Mutational analysis of a nanobody designed against a Rothia RusA endodeoxyribonuclease

The target is a RusA family crossover junction endodeoxyribonuclease from Rothia.

Target sequence: MQEVSFFVPGVPVPQGSKNAGVRNGRAFMYEANKKHKPWRKKIQDAAEQYRGAFAGETPVHIEETYVFERPPSVKPSKRPHMCVKPDLDKLERSTGDSVSAAKVWQDDSRVVSRFSQKLYEDETHLPLGAHITIREVTE

Starting nanobody, numbered sequentially along the chain: QVQLVESGGGLVQAGGSLRLSCAASGFDTSFIIIYWYRQAPGKEREWVAAIYGRDDTAEYADSVKGRFTISRDNAKNTVYLQMNSLKPEDTAVYYCYVLRGGQYWGQGTQVTVSA

Backbone model:
Amino acid sequence: MQEVSFFVPGVPVPQGSKNAGVRNGRAFMYEANKKHKPWRKKIQDAAEQYRGAFAGETPVHIEETYVFERPPSVKPSKRPHMCVKPDLDKLERSTGDSVSAAKVWQDDSRVVSRFSQKLYEDETHLPLGAHITIREVTE
Amino acid sequence: QVQLVESGGGLVQAGGSLRLSCAASGFDTSFIIIYWYRQAPGKEREWVAAIYGRDDTAEYADSVKGRFTISRDNAKNTVYLQMNSLKPEDTAVYYCYVLRGGQYWGQGTQVTVSA
């Protein structure tokens, strides 16, 4: 399995923080007719279908696109890019820990390159959440 | 080169069916999320369906749920959109799309549903 991708719906939460739904408790509680999971567990569960995909010393590249809802008060004409928390590097750490916990790769030392971005939903056609691609580096 | 090529569009009467194909090249679609989008005249491009995961889990926009089926044939590296019970409001250019080192769109295939 040389390349896989998966999608994790929801609000991405940075490493060392509570679930982002808790950050705005009203919105979180409003949607709560489903099992409530920490963001890291949601990533792990979505990644688990690819357990063992990059075994041993296999070098990998990971791509992470985090899509967030634009608040009504934040206009695209004034702030086209998401220059607010959560920090991208903390989102990356949360994803890396969760993928490692799913045993998709042996450990995160196998990641030899990475591309990550934060986007508001109107900057892309992608649904809200995290869009993760992992591929073997063959060179 | 990542490339997506749609085909199978055409003119069909309301209530009819069409099957769209998205042939991929430059990457293996197995285990990669592939999306269908559509754009009606004067409207923004909207999501229609996605297929992902080892078990080919499918998700659909509410407007097409129960009428459209996304599937793929990994041997042909091709994703399909079976469209049944077509309505005039399904008239649009249909695009397949992948996020893989960048955003890649096909050129689109026109679907026209006459009353």

All structures described here, and every gain, loss or lack of effect, are computed estimates rather than measurements.

Variant 1 introduces I32Y and I33V in CDR1 and G101A in CDR3. In the starting nanobody, I32 rests on target E3 and V4, I33 lies along target S5, F6 and F7 with a backbone hydrogen bond to S5, and the G101 backbone bonds to target E63. Predicted affinity falls sharply, so the starting sequence remains the working design. No reliable binding mode emerges. Tyrosine may crowd the target strand, but the three effects cannot be separated.

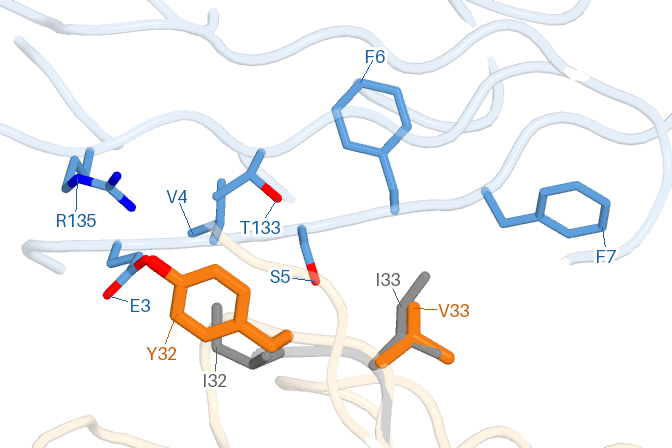
I32Y and I33V overlaid on the starting pose near target E3 to F7, with old side chains gray, new ones orange and target residues blue. Only one of the repeated predictions is pictured each time, with dashes for its possible hydrogen bonds; the description keeps to bonds found in a majority of the models.

Variant 2 combines I33L and I34M in CDR1 with D55G in CDR2. I33 contacts target S5 to F7, whereas I34 and D55 have no consistent partner. The variant outperforms the start in silico and becomes the working design. L33 keeps the strand contacts, M34 stays off the target, and G55 grazes target Q49. Binder Y52 gains packing against target A46, and binder T57 a hydrogen bond to Q49, while binder F31, I32 and G101 lose contact with target M1, V4 and E63, respectively. A flexible, uncharged glycine may let CDR2 settle against the target helix, although no mutation is tested alone.

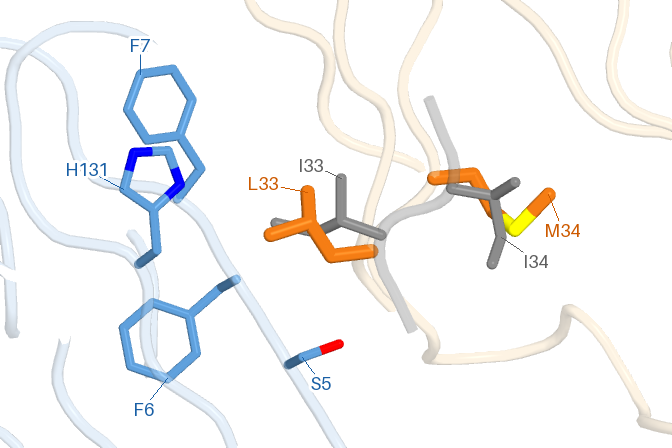
I33L and I34M with target S5, F6, F7 and H131.

Variant 3 pairs I32F with Y52R in CDR2. I32 touches target E3, while Y52 lies against target F6, F7 and A46 and hydrogen bonds to the F7 backbone. Predicted affinity drops steeply, and the nanobody cannot be placed with confidence. Arginine would put a charge on a largely nonpolar patch, and an aromatic ring at position 32 may also fit poorly.

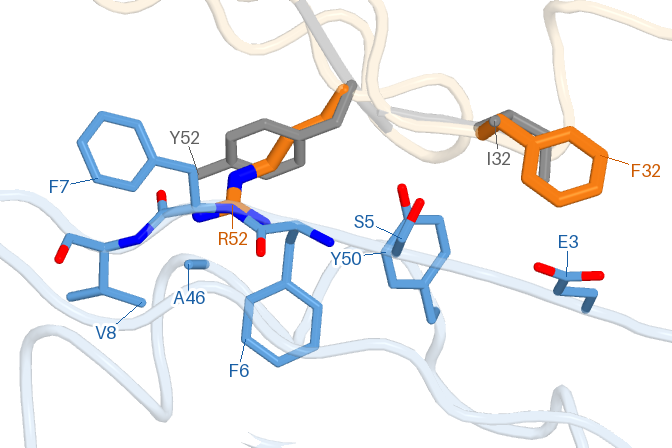
I32F and Y52R overlaid on the working pose near target E3, F6, F7 and A46.

Variant 4 carries F31Q, G53P and R100H, one in each CDR. F31 sits against target V4 and Y50, and its backbone bonds to S5 and Y50. The G53 backbone also bonds to target Y50, and R100 forms a salt bridge with target E3. In silico, this combination underperforms by a wide margin. Its pose is uncertain, but glutamine plausibly gives up hydrophobic packing, and proline may restrict the CDR2 turn.

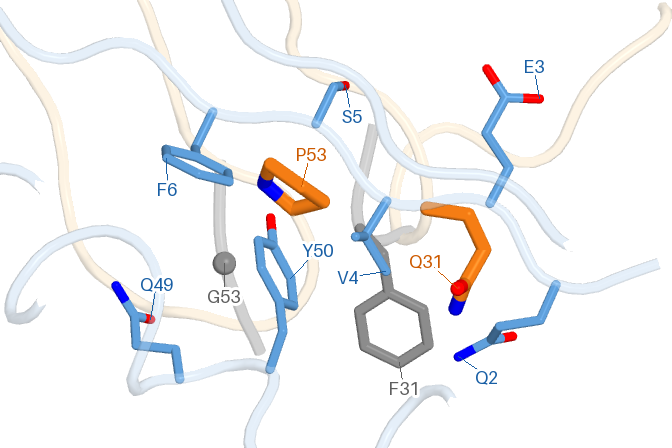
F31Q and G53P overlaid on the working pose near target V4, S5 and Y50.

Variant 5 alters CDR3 with R100S and Q103N. R100 is the salt-bridge partner of target E3, and Q103 hydrogen bonds to target H125. Predicted affinity rises markedly, and both mutations join the working design. S100 now hydrogen bonds to E3, while N103 only brushes H125. These contacts do not by themselves explain the gain. One possibility is relief of repulsion from target R135, which lies near R100 in the starting model.

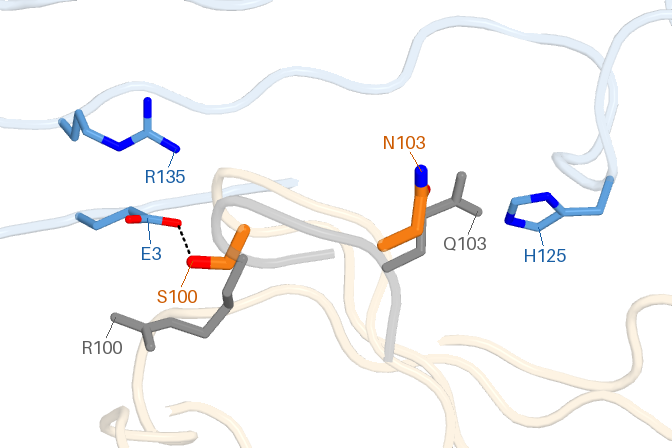
R100S and Q103N with target E3, H125 and R135.

Variant 6 makes the CDR2 mutations Y52W and T57P. In the working design, Y52 contacts target F6, A46 and Y50, and T57 hydrogen bonds to target Q49. The variant underperforms in silico and is set aside. W52 retains those partners, adds target F7 and bonds to the A46 backbone, but P57 merely leans on Q49, and binder R54 loses its bond to the target R51 backbone. The lost polar contacts may outweigh what the larger ring adds.

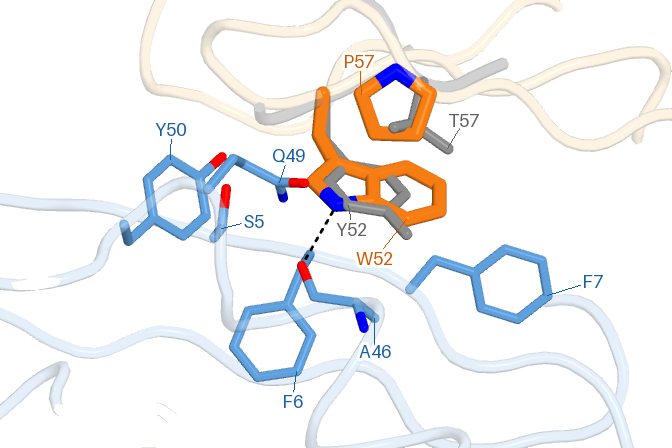
Y52W and T57P with target F6, F7, A46, Q49 and Y50.

Variant 7 contains L33F and G55K. L33 lies along target S5 to F7, and the G55 backbone now bonds to target Q49. A large fall in predicted affinity follows, with no well-defined complex. Isoleucine and leucine both fit at position 33, so a rigid ring may be too bulky there, while lysine could disturb a turn that favors glycine.

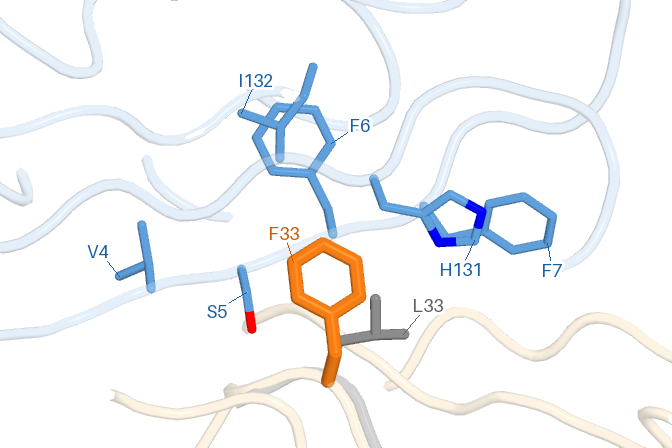
L33F overlaid on the working pose near target S5, F6, F7 and H131.

Variant 8 joins G55S to Y97F and L99F in CDR3. G55 bonds to target Q49, Y97 both touches and hydrogen bonds to target H125, and L99 makes slight contact with target T133. Predicted affinity falls considerably. S55 keeps the backbone bond and adds a side-chain bond to Q49, both phenylalanines rest on target L126, and binder Y35 reaches target P127. Removing the Y97 hydroxyl, and with it the bond to H125, may cost more than these additions return.

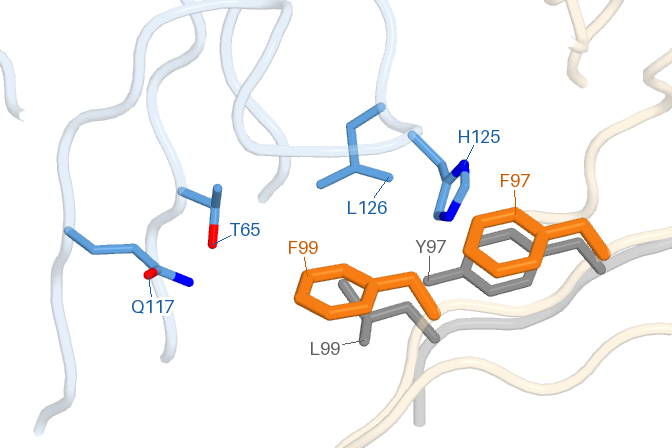
Y97F and L99F with target T65, Q117, H125 and L126.

Variant 9 couples F31L with E59I in CDR2. The F31 ring contacts target V4 and Y50, and E59 lies against target F7 and P9. The pair strongly underperforms in silico. L31 keeps the packing and the S5 backbone pairing and adds target Q2, but loses its backbone bond to Y50. I59 retains both partners. Binder Y52 gains contacts with target F7 and Q49, whereas binder R54 and T57 lose their hydrogen bonds. As in variant 6, extra packing seems a poor trade for the polar contacts around the helix.

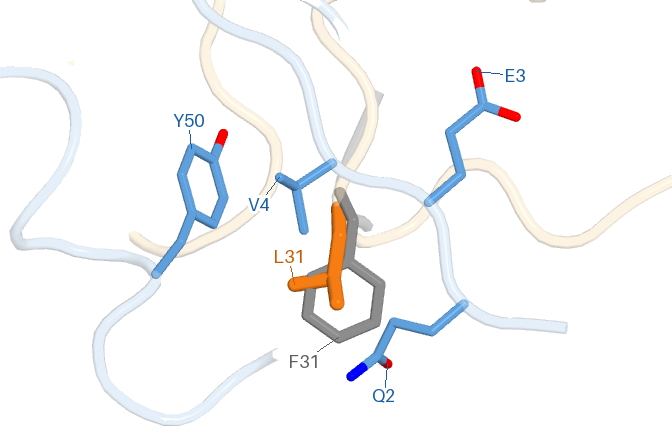
F31L with target Q2, E3, V4 and Y50.

Variant 10 introduces Y35L in CDR1 together with E59D. Y35 sits against target L126 and H131 and hydrogen bonds to H131, while E59 touches target F7 and P9. Predicted affinity falls far below that of the working design, and the binding mode is unresolved. Leucine cannot supply the tyrosine hydrogen bond, and the shorter aspartate may bring its charge closer to a nonpolar surface.

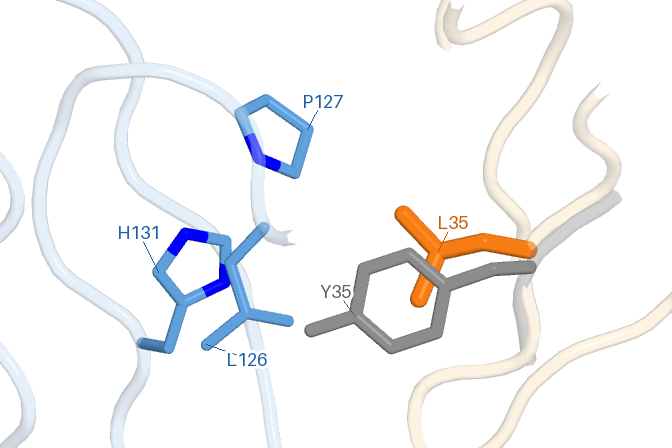
Y35L with target L126, P127 and H131.

Variant 11 consists of I32R and Y97G. I32 rests on target E3, and Y97 engages target H125 by packing and a hydrogen bond. The result is a steep loss of predicted affinity. Although arginine could in principle pair with E3, no dependable pose supports this. Glycine removes the whole side chain that meets H125, a likely contributor.

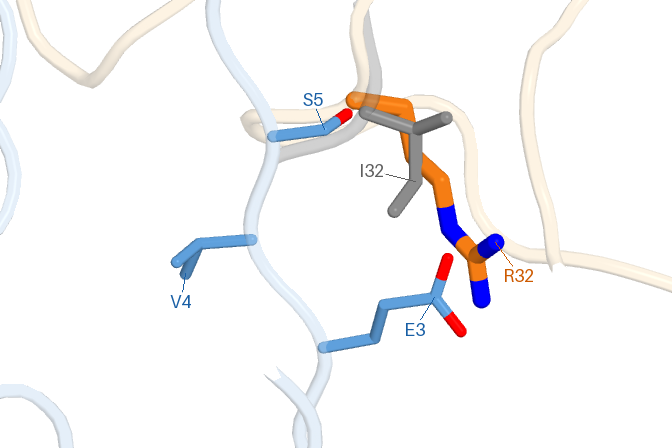
I32R overlaid on the working pose near target E3, V4 and S5.

Variant 12 brings together Y35W, Y97Q and G101A. The two tyrosines bond to target H131 and H125, respectively, and G101 lightly contacts target R135. It underperforms severely in silico, leaving the new contacts undetermined. Replacing both tyrosines probably disrupts the ring packing and hydroxyl placement that suit these histidines, though alanine could also alter CDR3.

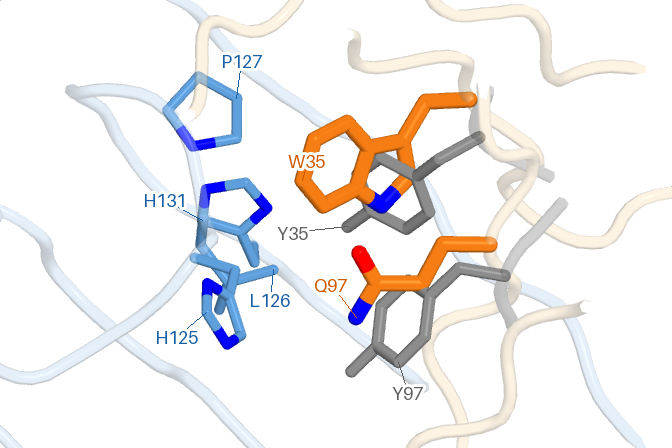
Y35W and Y97Q with target H125, L126, P127 and H131.

Variant 13 has Y35T, R54P and G55Y. Y35 contacts target L126 and H131, R54 bonds to the target R51 backbone, and G55 bonds to target Q49. Predicted affinity falls greatly, and no convincing complex is obtained. Threonine is probably too short to reach H131, while adjacent proline and tyrosine residues may reshape the CDR2 turn.

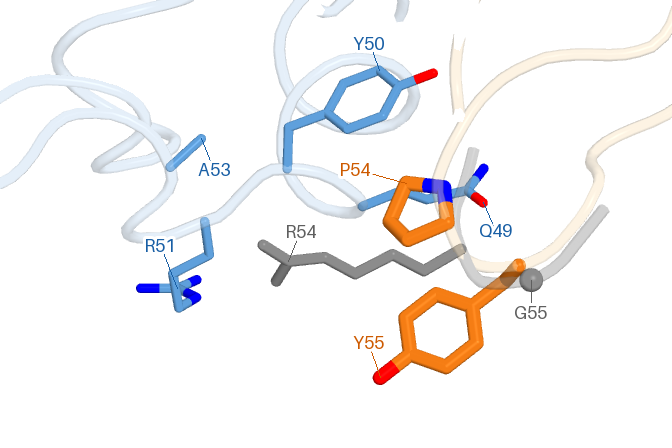
R54P and G55Y overlaid on the working pose near target Q49, Y50 and R51.

Variant 14 applies F31K, G53Y and S100D. F31 lies on target V4 and Y50, the G53 backbone bonds to Y50, and S100 bonds to target E3. In silico, it trails the working design by a large margin. Without a reliable pose, the reasons are conjectural: lysine brings charge to a hydrophobic site, tyrosine may crowd the turn, and aspartate may repel E3.

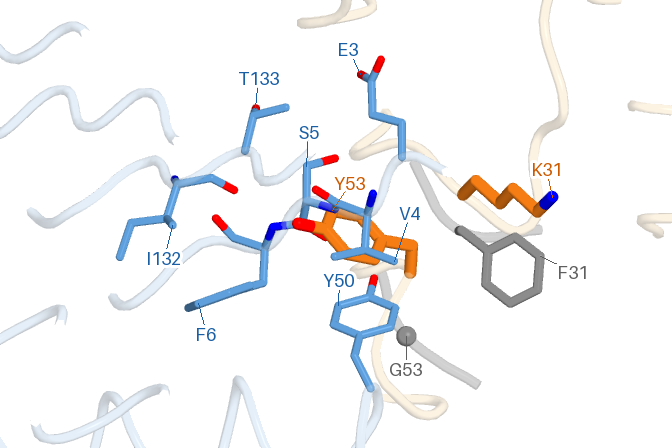
F31K and G53Y overlaid on the working pose near target V4, S5, F6 and Y50.

Variant 15 makes the mutations R54K and S100Y. R54 hydrogen bonds to the target R51 backbone, and S100 to target E3. Predicted affinity falls. K54 instead lies against target Q49 and bonds to it through its own backbone, while Y100 touches E3 without a hydrogen bond. The original side-chain bonds appear to suit these sites better than the replacement contacts.

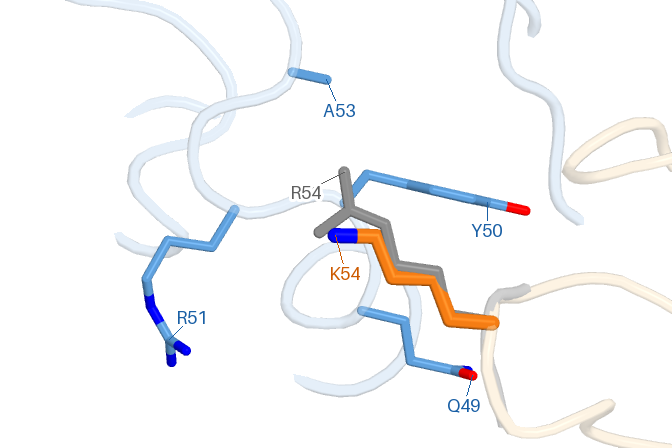
R54K with target Q49, Y50, R51 and A53.

Variant 16 combines I32L with R54S. I32 contacts target E3, and R54 reaches the target R51 backbone. The variant heavily underperforms in silico, and its placement is uncertain. Serine probably cannot span the distance to R51, and leucine lacks the beta branching that may help isoleucine keep CDR1 extended.

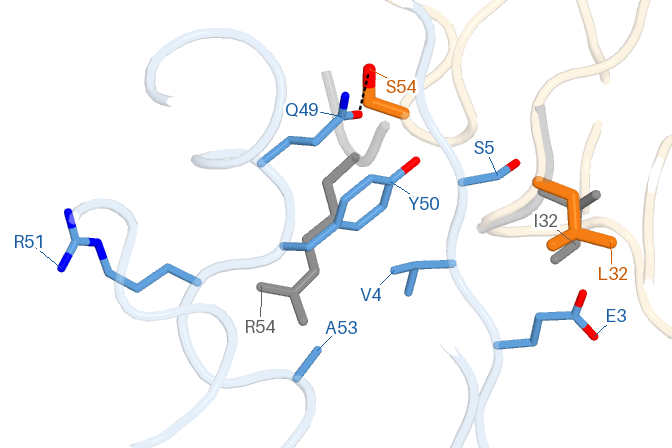
I32L and R54S with target E3, V4, Q49 and R51.

The best design overall is variant 5, which carries I33L, I34M, D55G, R100S and Q103N. Its predicted affinity is far above that of the start, and its interface is modelled with confidence.

Final sequence: QVQLVESGGGLVQAGGSLRLSCAASGFDTSFILMYWYRQAPGKEREWVAAIYGRGDTAEYADSVKGRFTISRDNAKNTVYLQMNSLKPEDTAVYYCYVLSGGNYWGQGTQVTVSA

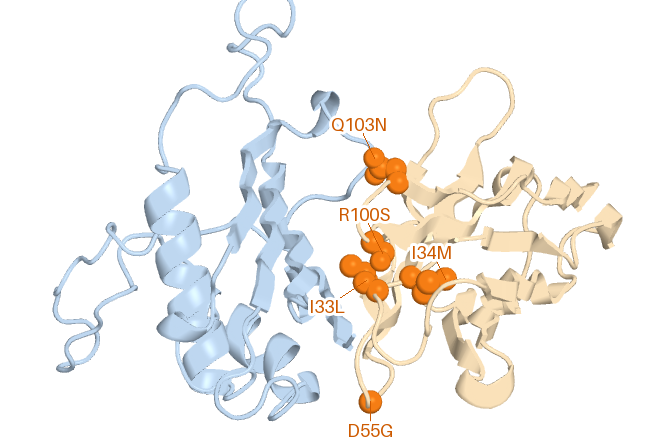
The final complex, with the target pale blue, the nanobody pale orange and side chains that differ from the start as orange spheres.

The predictions favor a binder that engages three neighboring parts of this target. Along the target strand from E3 to F7, binder F31 and L33 supply backbone hydrogen bonds and hydrophobic packing, with an aromatic ring preferred at position 31, isoleucine at 32 and a medium-sized aliphatic side chain at 33. Binder W47 and E59 also cover target F7. At the target helix and following loop, from A46 to R51, the favored CDR2 has tyrosine at 52, glycines at 53 and 55, and hydrogen bonds from R54 and T57. Around target H125 and H131, binder Y35, Y37 and Y97 provide both rings and hydroxyls, supported by framework W105. Binder position 100, facing target E3, fares best as a small, neutral serine, alongside N103.

The predictions disfavor charge at binder positions 31 and 52, bulky residues or proline in place of the CDR2 glycines, replacement of Y35 or Y97, and packing gained at the expense of existing hydrogen bonds. Because every variant carries multiple mutations, these preferences remain inferences from combinations.